# Mutating a nanobody against a Pseudomonas PtrA-domain protein

The target was the co-regulatory protein PtrA N-terminal domain-containing protein from an unclassified Pseudomonas.

Target sequence: MNHFKSVLLAGAMLLSSTVYAEGGGDRTFAHIEELMRMQQASAMMLTDIEKMPKKDQAPMVGEHMKMLGDVMDQLSKATPDTAMSDKDKMVWMQKHQAIVADVLSQMRREHAMMFSLSHNLN

Starting nanobody, numbered sequentially along the chain: QVQLVESGGGSVQPGESLRLSCQASGRALSDFSMAWYRQAPGKQRELVARITRDGSTVYGDSAWGRFTISRDNTRNTVYLQMTSLNVEDTAVYYCNGIGRDSETGRLLGAYWGRGTQVTVSS

Backbone model:
Amino acid sequence: MNHFKSVLLAGAMLLSSTVYAEGGGDRTFAHIEELMRMQQASAMMLTDIEKMPKKDQAPMVGEHMKMLGDVMDQLSKATPDTAMSDKDKMVWMQKHQAIVADVLSQMRREHAMMFSLSHNLN
Amino acid sequence: QVQLVESGGGSVQPGESLRLSCQASGRALSDFSMAWYRQAPGKQRELVARITRDGSTVYGDSAWGRFTISRDNTRNTVYLQMTSLNVEDTAVYYCNGIGRDSETGRLLGAYWGRGTQVTVSS
């Protein structure tokens, strides 16, 4: 219960459409922050799907699974720039870990929804 | 450089209709799962309707039976036809797009328009 509320609070920041600062060509976190934006958008979409009647969930969850699969693929290949300071690498790793944790949570939620849809459980 | 621009908002009386438009630029709309969200003063942003890349549609509770989402890929535009409007429909309506390249699976990003005001008052 509390994990879902925490995820929803984090998702609220997504709606600000924040423009990331590029400190005179500083792209240190650009790729990981793009993945974070996609992860946050997918989390919001999944929350919306979960609120729908089951008949409406089926066409939406398939789309979500494809999108999340692409996020997972890019996340698994992401590495910090070798030129980063140790401090910046630590920040990068914290961002990466946060995204991984949320993606795993979304995968569990997808699986639960797909199981329910397949078995039509009451 | 994907941009989403909403239009068609305005002031109407209860029972009237409006059609909102969201024009995308910078990328073909066919690569996007598109949605309308709304945010009333003091409330959290909520899903109104979503249309997937393959044309499947789902609706939030607020839209039930009154609103229709559609897309015209030749005009690169998504529409929200709203009928039987009431005071509770007063909000800023936002267009949202979540994109991936259909040929490569590459994430194109998540984008928001700036919103269009809909006001329903007697």

All structures and binding effects were computed rather than measured, and may be mistaken.

## CDR2 and CDR3

The first design changed the binder from R to Q at position 50 and R to Y at position 100. R50, in CDR2, had rested against target M45 and M60, while R100, in CDR3, had formed a salt bridge with target D70. Our calculations indicated that the pair disfavored complex formation, so the starting nanobody remained the baseline. No reliable pose emerged to show which mutation was responsible.

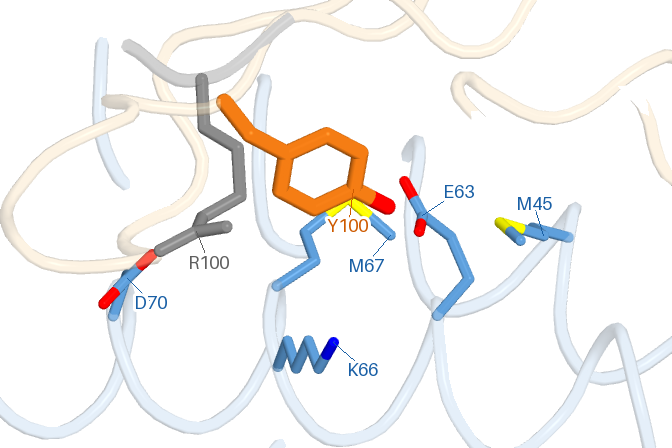
R to Y at position 100 near target E63, K66, M67 and D70, with the old side chain gray, the new one orange and target residues blue. Dashes in these pictures mark polar contacts in a single prediction; the discussion ignores those that don't recur across predictions.

Next came R to Y at position 53 and G to F at position 109. Binder R53 had grazed target E63, and G109 had grazed target E34 and M38. The resulting binder was predicted to grip far less firmly than the baseline. Its placement was uncertain, though a ring may have been too large for the space beside the glycine.

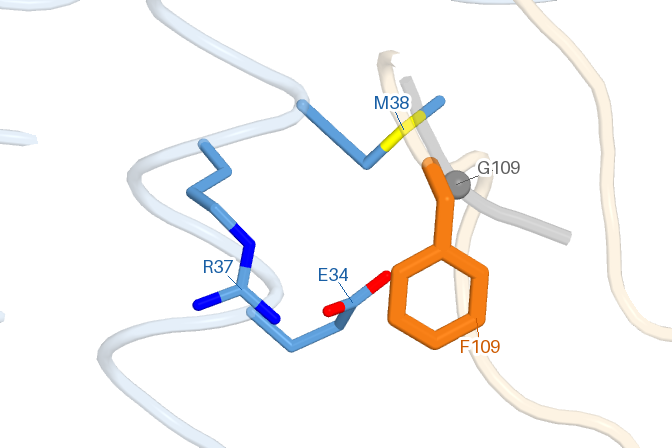
G to F at position 109, overlaid on the earlier pose beside target E34, R37 and M38.

In CDR3, T to S at position 104 accompanied R to G at position 106. Binder T104 had made no lasting contact, and R106 had only brushed target Q74. Predicted binding was worse than the baseline's. Neither new residue engaged the target, and the pose moved: binder L108 reached target D70, while L107 lost its packing against target M38, D70 and V71. The flexible glycine may have unsettled the loop.

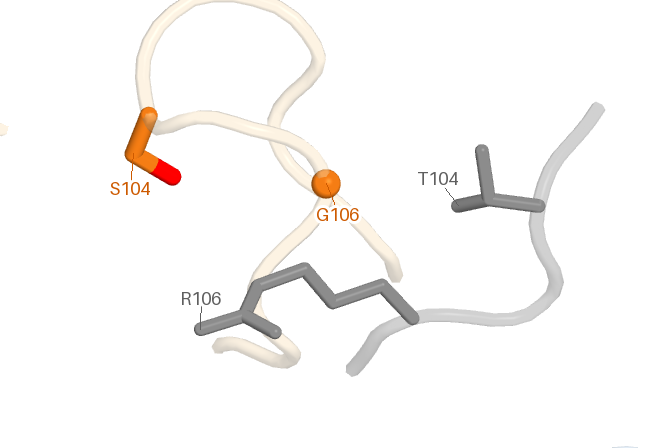
T to S at position 104 and R to G at position 106, with the old binder overlaid on the new pose.

CDR2 was altered by T to K at position 52 and R to E at position 53. Binder T52 had lain against target M60 and E63, with R53 just reaching E63. The modelled grip loosened. Without a dependable pose, the effects of the two charge changes could not be separated.

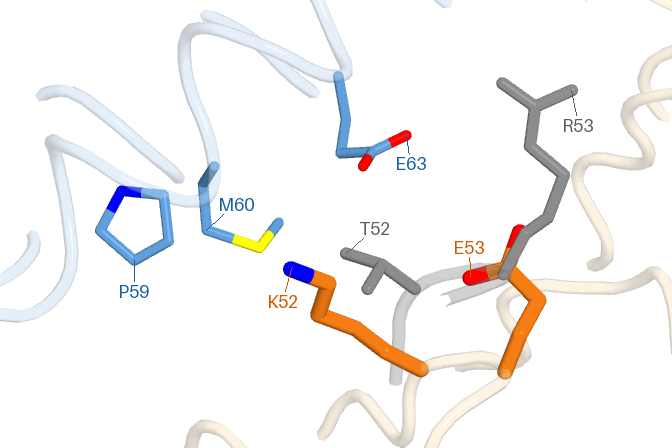
T to K at position 52 and R to E at position 53, near target P59, M60 and E63.

## Within the CDR3 loop

L to T at position 108 replaced a binder residue that had only skimmed target E34. Our calculations indicated that this favored complex formation, and the design became the baseline. T108 only skimmed target E34 and M38, but the binder repositioned. Its R100 and R106 gained salt bridges to target E63 and D73 respectively, and its L107 met target M67. Binder T52 left target M60 and E63, and binder I98 left target A41. The benefit probably came through this rearrangement.

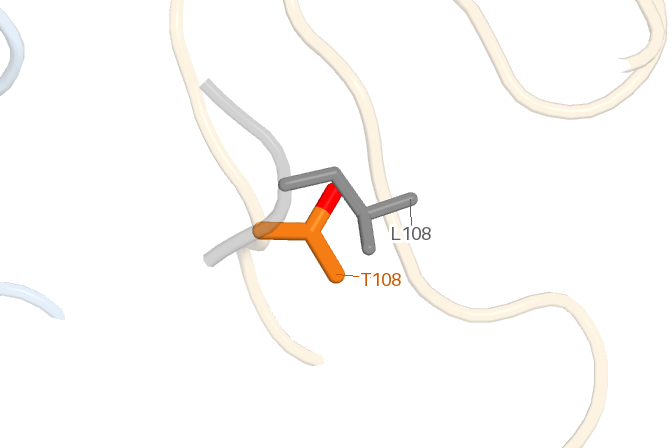
L to T at position 108 of the binder.

G to L at position 99 was paired with R to K at position 106. Binder G99 had lacked a steady contact, whereas R106 had bridged to target D73. This yielded a binder expected to grip more firmly, and both mutations were carried forward. K106 kept the salt bridge and L99 found no target partner, so the contacts did not explain the gain.

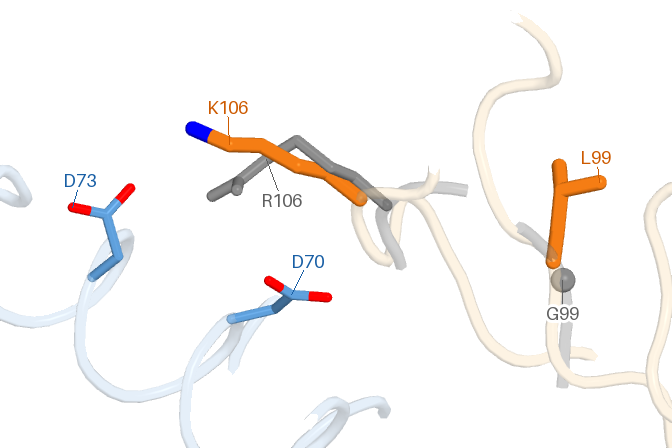
G to L at position 99 and R to K at position 106, with target D70 and D73.

## Across the three CDRs

V to I at position 58 enlarged a CDR2 side chain that had sat against target M52 and M60. Computed binding was far worse than the baseline's. I58 touched the same methionines, leaving no obvious cause, though the extra methyl group may have fitted poorly.

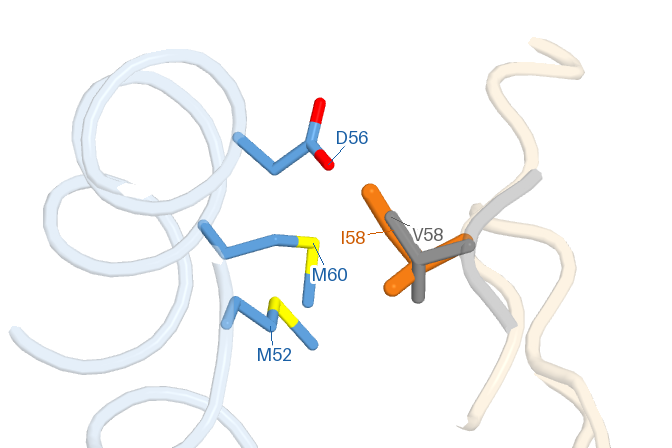
V to I at position 58, beside target M52, D56 and M60.

CDR1 was altered by A to P at position 28, where alanine had made no consistent target contact. The predicted grip stayed about as it was, and the baseline was retained. The pose shifted, but P28 also stayed clear of the target, which probably explained the tolerance.

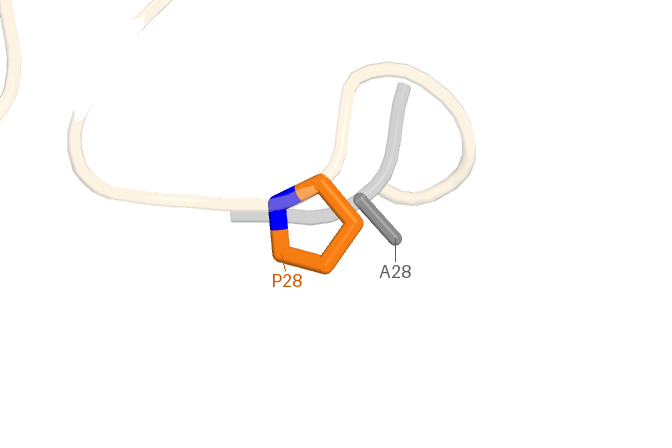
A to P at position 28 of the binder.

T to K at position 52 returned, now with A to E at position 110. Binder T52 no longer touched the target steadily, while A110 had nestled against target M38. Our calculations indicated that the pair strongly disfavored complex formation. No trustworthy pose resulted. A charged glutamate may have suited the methionine poorly, but K52 had also appeared in an earlier unfavorable design.

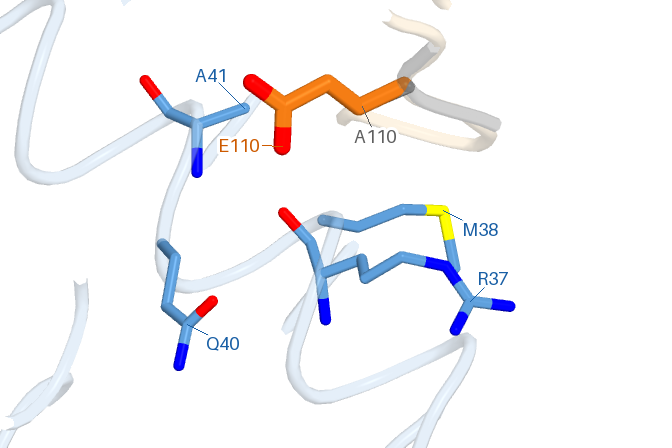
A to E at position 110, overlaid on the earlier pose near target R37, M38, Q40 and A41.

## Beside the target's methionines

Another design combined T to N at position 108 with G to T at position 109. Both binder residues had lightly touched target M38, and T108 also E34. The mutations yielded a binder predicted to hold far less firmly than the baseline. It could not be placed reliably, and loss of the glycine was again a possible cause.

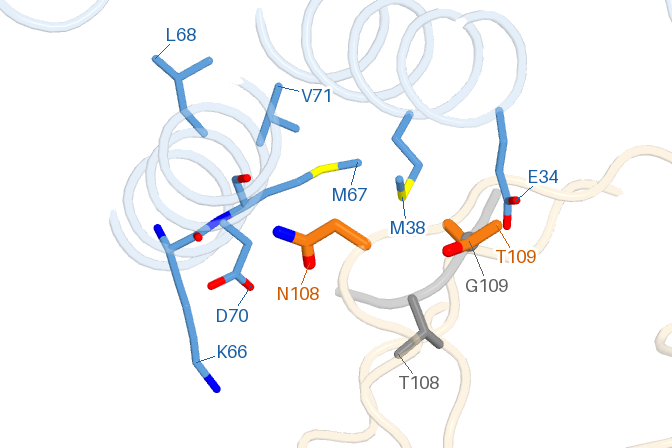
T to N at position 108 and G to T at position 109, overlaid near target E34, M38, M67 and D70.

G to F at position 109 was then made alone, where the binder had just brushed target M38. Predicted binding was far worse than the baseline's, with no convincing pose. This mutation was therefore sufficient for a large loss, suggesting that the loop needed glycine's small size or backbone freedom.

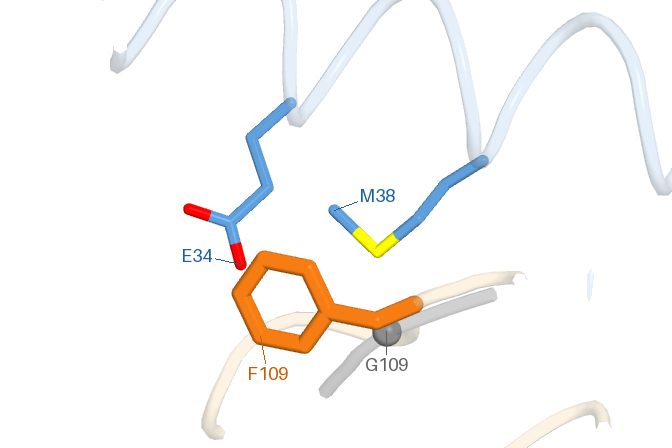
G to F at position 109, overlaid on the earlier pose beside target E34 and M38.

The binder was altered by R to L at position 50 and I to Y at position 98. R50 had made glancing contact with target M45, D48 and M60, and I98 had leaned on target M67. The modelled grip loosened greatly, and the pose was unresolved. Tyrosine may have crowded the methionine, although losing R50 could also have mattered.

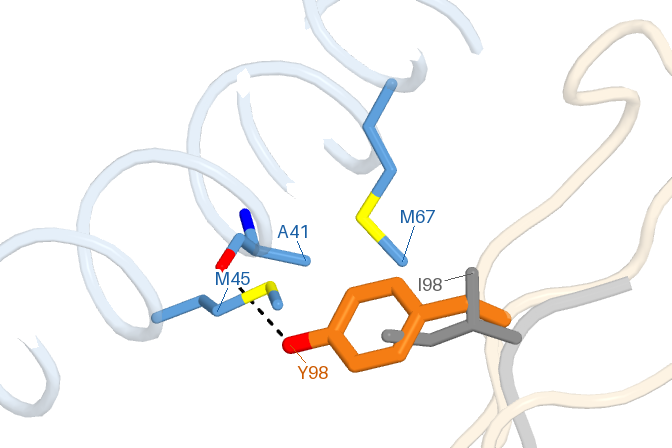
I to Y at position 98, near target A41, M45 and M67.

## Binder positions 56 and 100

S to L at position 56 was combined with R to Y at position 100. Binder S56 had had no steady partner, while R100 had bridged to target E63 and D70 but pressed against the like-charged target K66. Our calculations indicated that the pair favored complex formation, making this the new baseline. L56 settled against target P59 and M60, and Y100 lay against target K66 without the salt bridges. Binder T52 regained target E63, though binder D54 also approached that like charge. Added hydrophobic packing and relief of repulsion at K66 may have outweighed the costs, but neither mutation was tested alone.

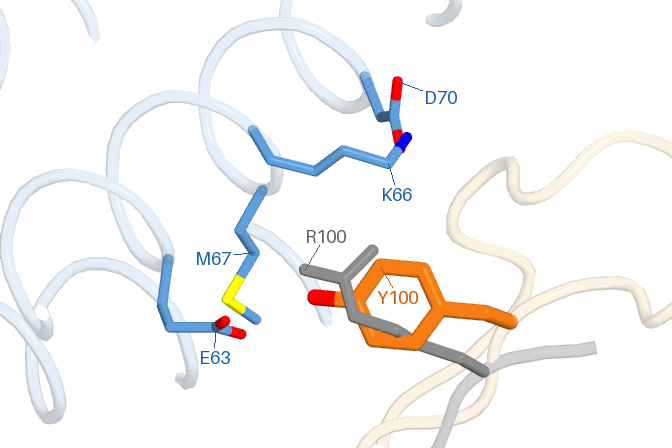
R to Y at position 100, with target E63, K66, M67 and D70.

Y to G at position 100 removed the binder ring that had rested on target K66. The resulting binder was expected to grip far less firmly than the baseline. No dependable pose was found, and lost packing or a floppier loop could have been responsible.

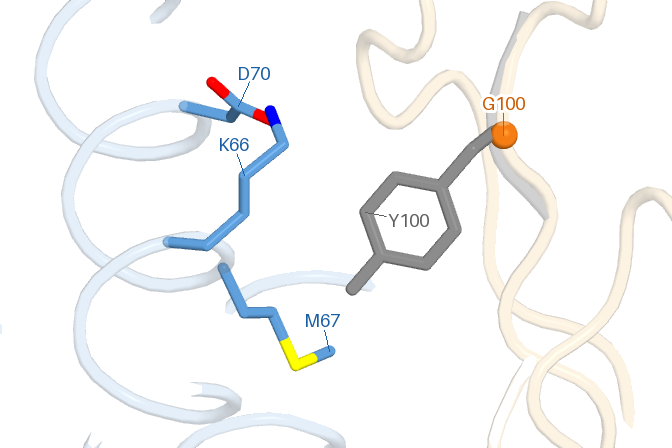
Y to G at position 100, overlaid on the earlier pose near target K66, M67 and D70.

## Around target D70 and Q74

L to W at position 56 came with L to M at position 107. Binder L56 had covered target P59 and M60. L107 had packed against target M38, M67 and D70, with backbone hydrogen bonds to D70 and Q74. Computed binding was worse than the baseline's. M107 preserved those contacts, but W56 kept only P59. As the pose shifted, binder T52 left target E63, and binder G105 lost its backbone hydrogen bond to target K66. The bulky tryptophan may have displaced the binder, though its effect was not isolated.

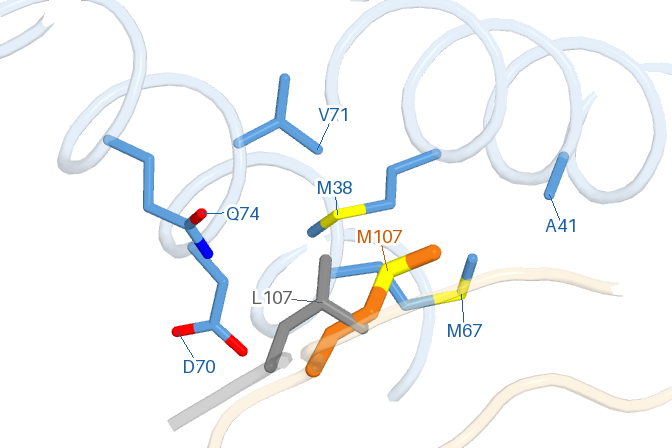
L to M at position 107, among target M38, M67, D70 and Q74.

The binder was altered by G to L at position 105 and K to R at position 106. G105 had made a backbone hydrogen bond to target K66, and K106 had lain against target D70. The predicted grip loosened sharply. Yet L105 kept the bond, and R106 added salt bridges to target D70 and D73, so the contacts did not explain the loss. Since earlier baselines had carried R106, strain from replacing glycine seemed more plausible.

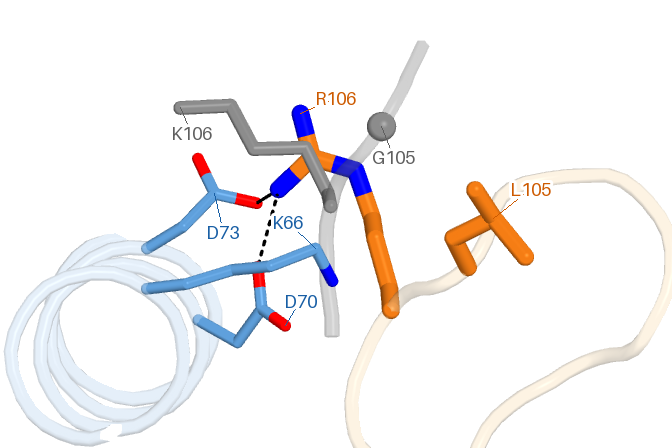
G to L at position 105 and K to R at position 106, near target K66, D70 and D73.

L to P at position 107 replaced the binder leucine that had touched target M38 and M67 and hydrogen-bonded to D70 and Q74. Our calculations indicated that this strongly disfavored complex formation, and the binder had no clear placement. Proline, with its shorter reach and no backbone NH, probably disrupted both packing and hydrogen bonding.

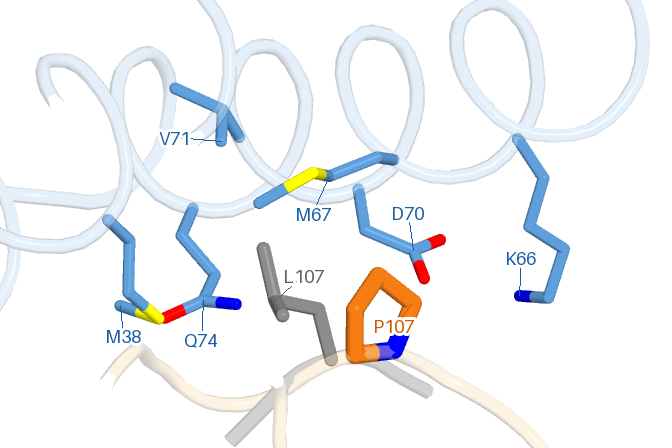
L to P at position 107, overlaid on the earlier pose among target M38, M67, D70 and Q74.

L to I at position 107 was joined by G to W at position 109. Binder L107 had engaged target M38, M67, D70 and Q74, while G109 had grazed target E34 and M38. This yielded a binder predicted to grip far less firmly than the baseline, with no settled pose. Bulk at position 109 could have sufficed, leaving isoleucine's effect unknown.

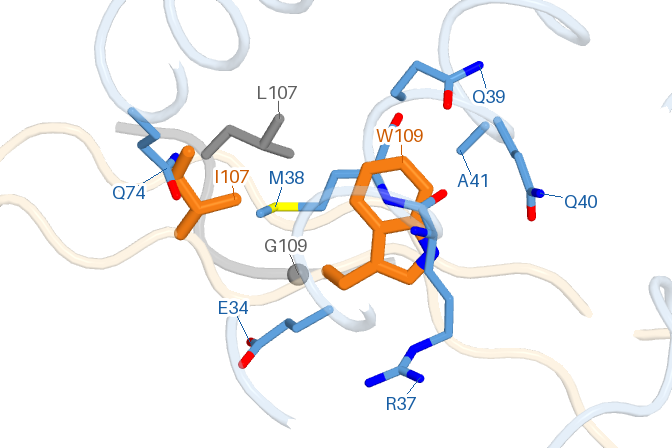
L to I at position 107 and G to W at position 109, overlaid near target E34, R37, M38 and Q74.

## The whole interface

The best design carried S to L at position 56, G to L at position 99, R to Y at position 100, R to K at position 106 and L to T at position 108. It was predicted to bind far better than the start, with a confidently modelled interface.

Final sequence: QVQLVESGGGSVQPGESLRLSCQASGRALSDFSMAWYRQAPGKQRELVARITRDGLTVYGDSAWGRFTISRDNTRNTVYLQMTSLNVEDTAVYYCNGILYDSETGKLTGAYWGRGTQVTVSS

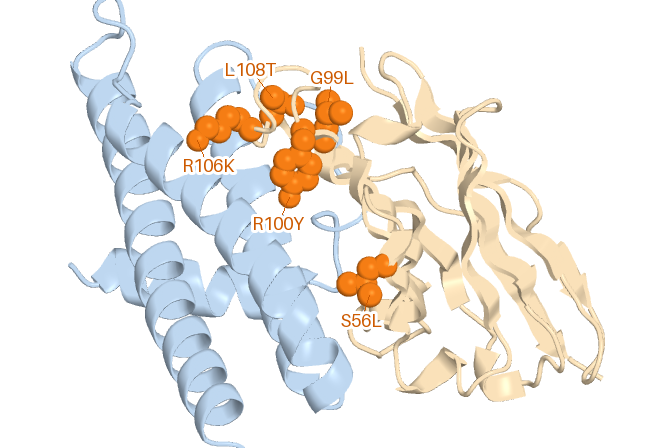
The final complex, with the target pale blue, the binder pale orange and side chains that differ from the start as orange spheres.

The predictions favored moderately sized hydrophobic side chains against the target's methionine-rich helices: binder L56 on target P59 and M60, V58 on M52 and M60, I98 on M67, and L107 on M38 and M67. Binder Y100 supplied an uncharged ring against target K66, and backbone hydrogen bonds tied binder G105 to target K66 and L107 to target D70 and Q74. Small, polar threonine was preferred to leucine at binder position 108. Framework Y37, R45, L47 and W112 covered target M44 and D48 but were never varied.

The predictions disfavored bulk at binder position 109, isoleucine at 58, glycine at 100 and proline at 107. Paired mutations argued less directly for keeping binder R50, T52, G105 and A110, and against tryptophan at 56. Extra salt bridges did not reliably improve predicted binding, which seemed to depend more on close packing and the shape of CDR3.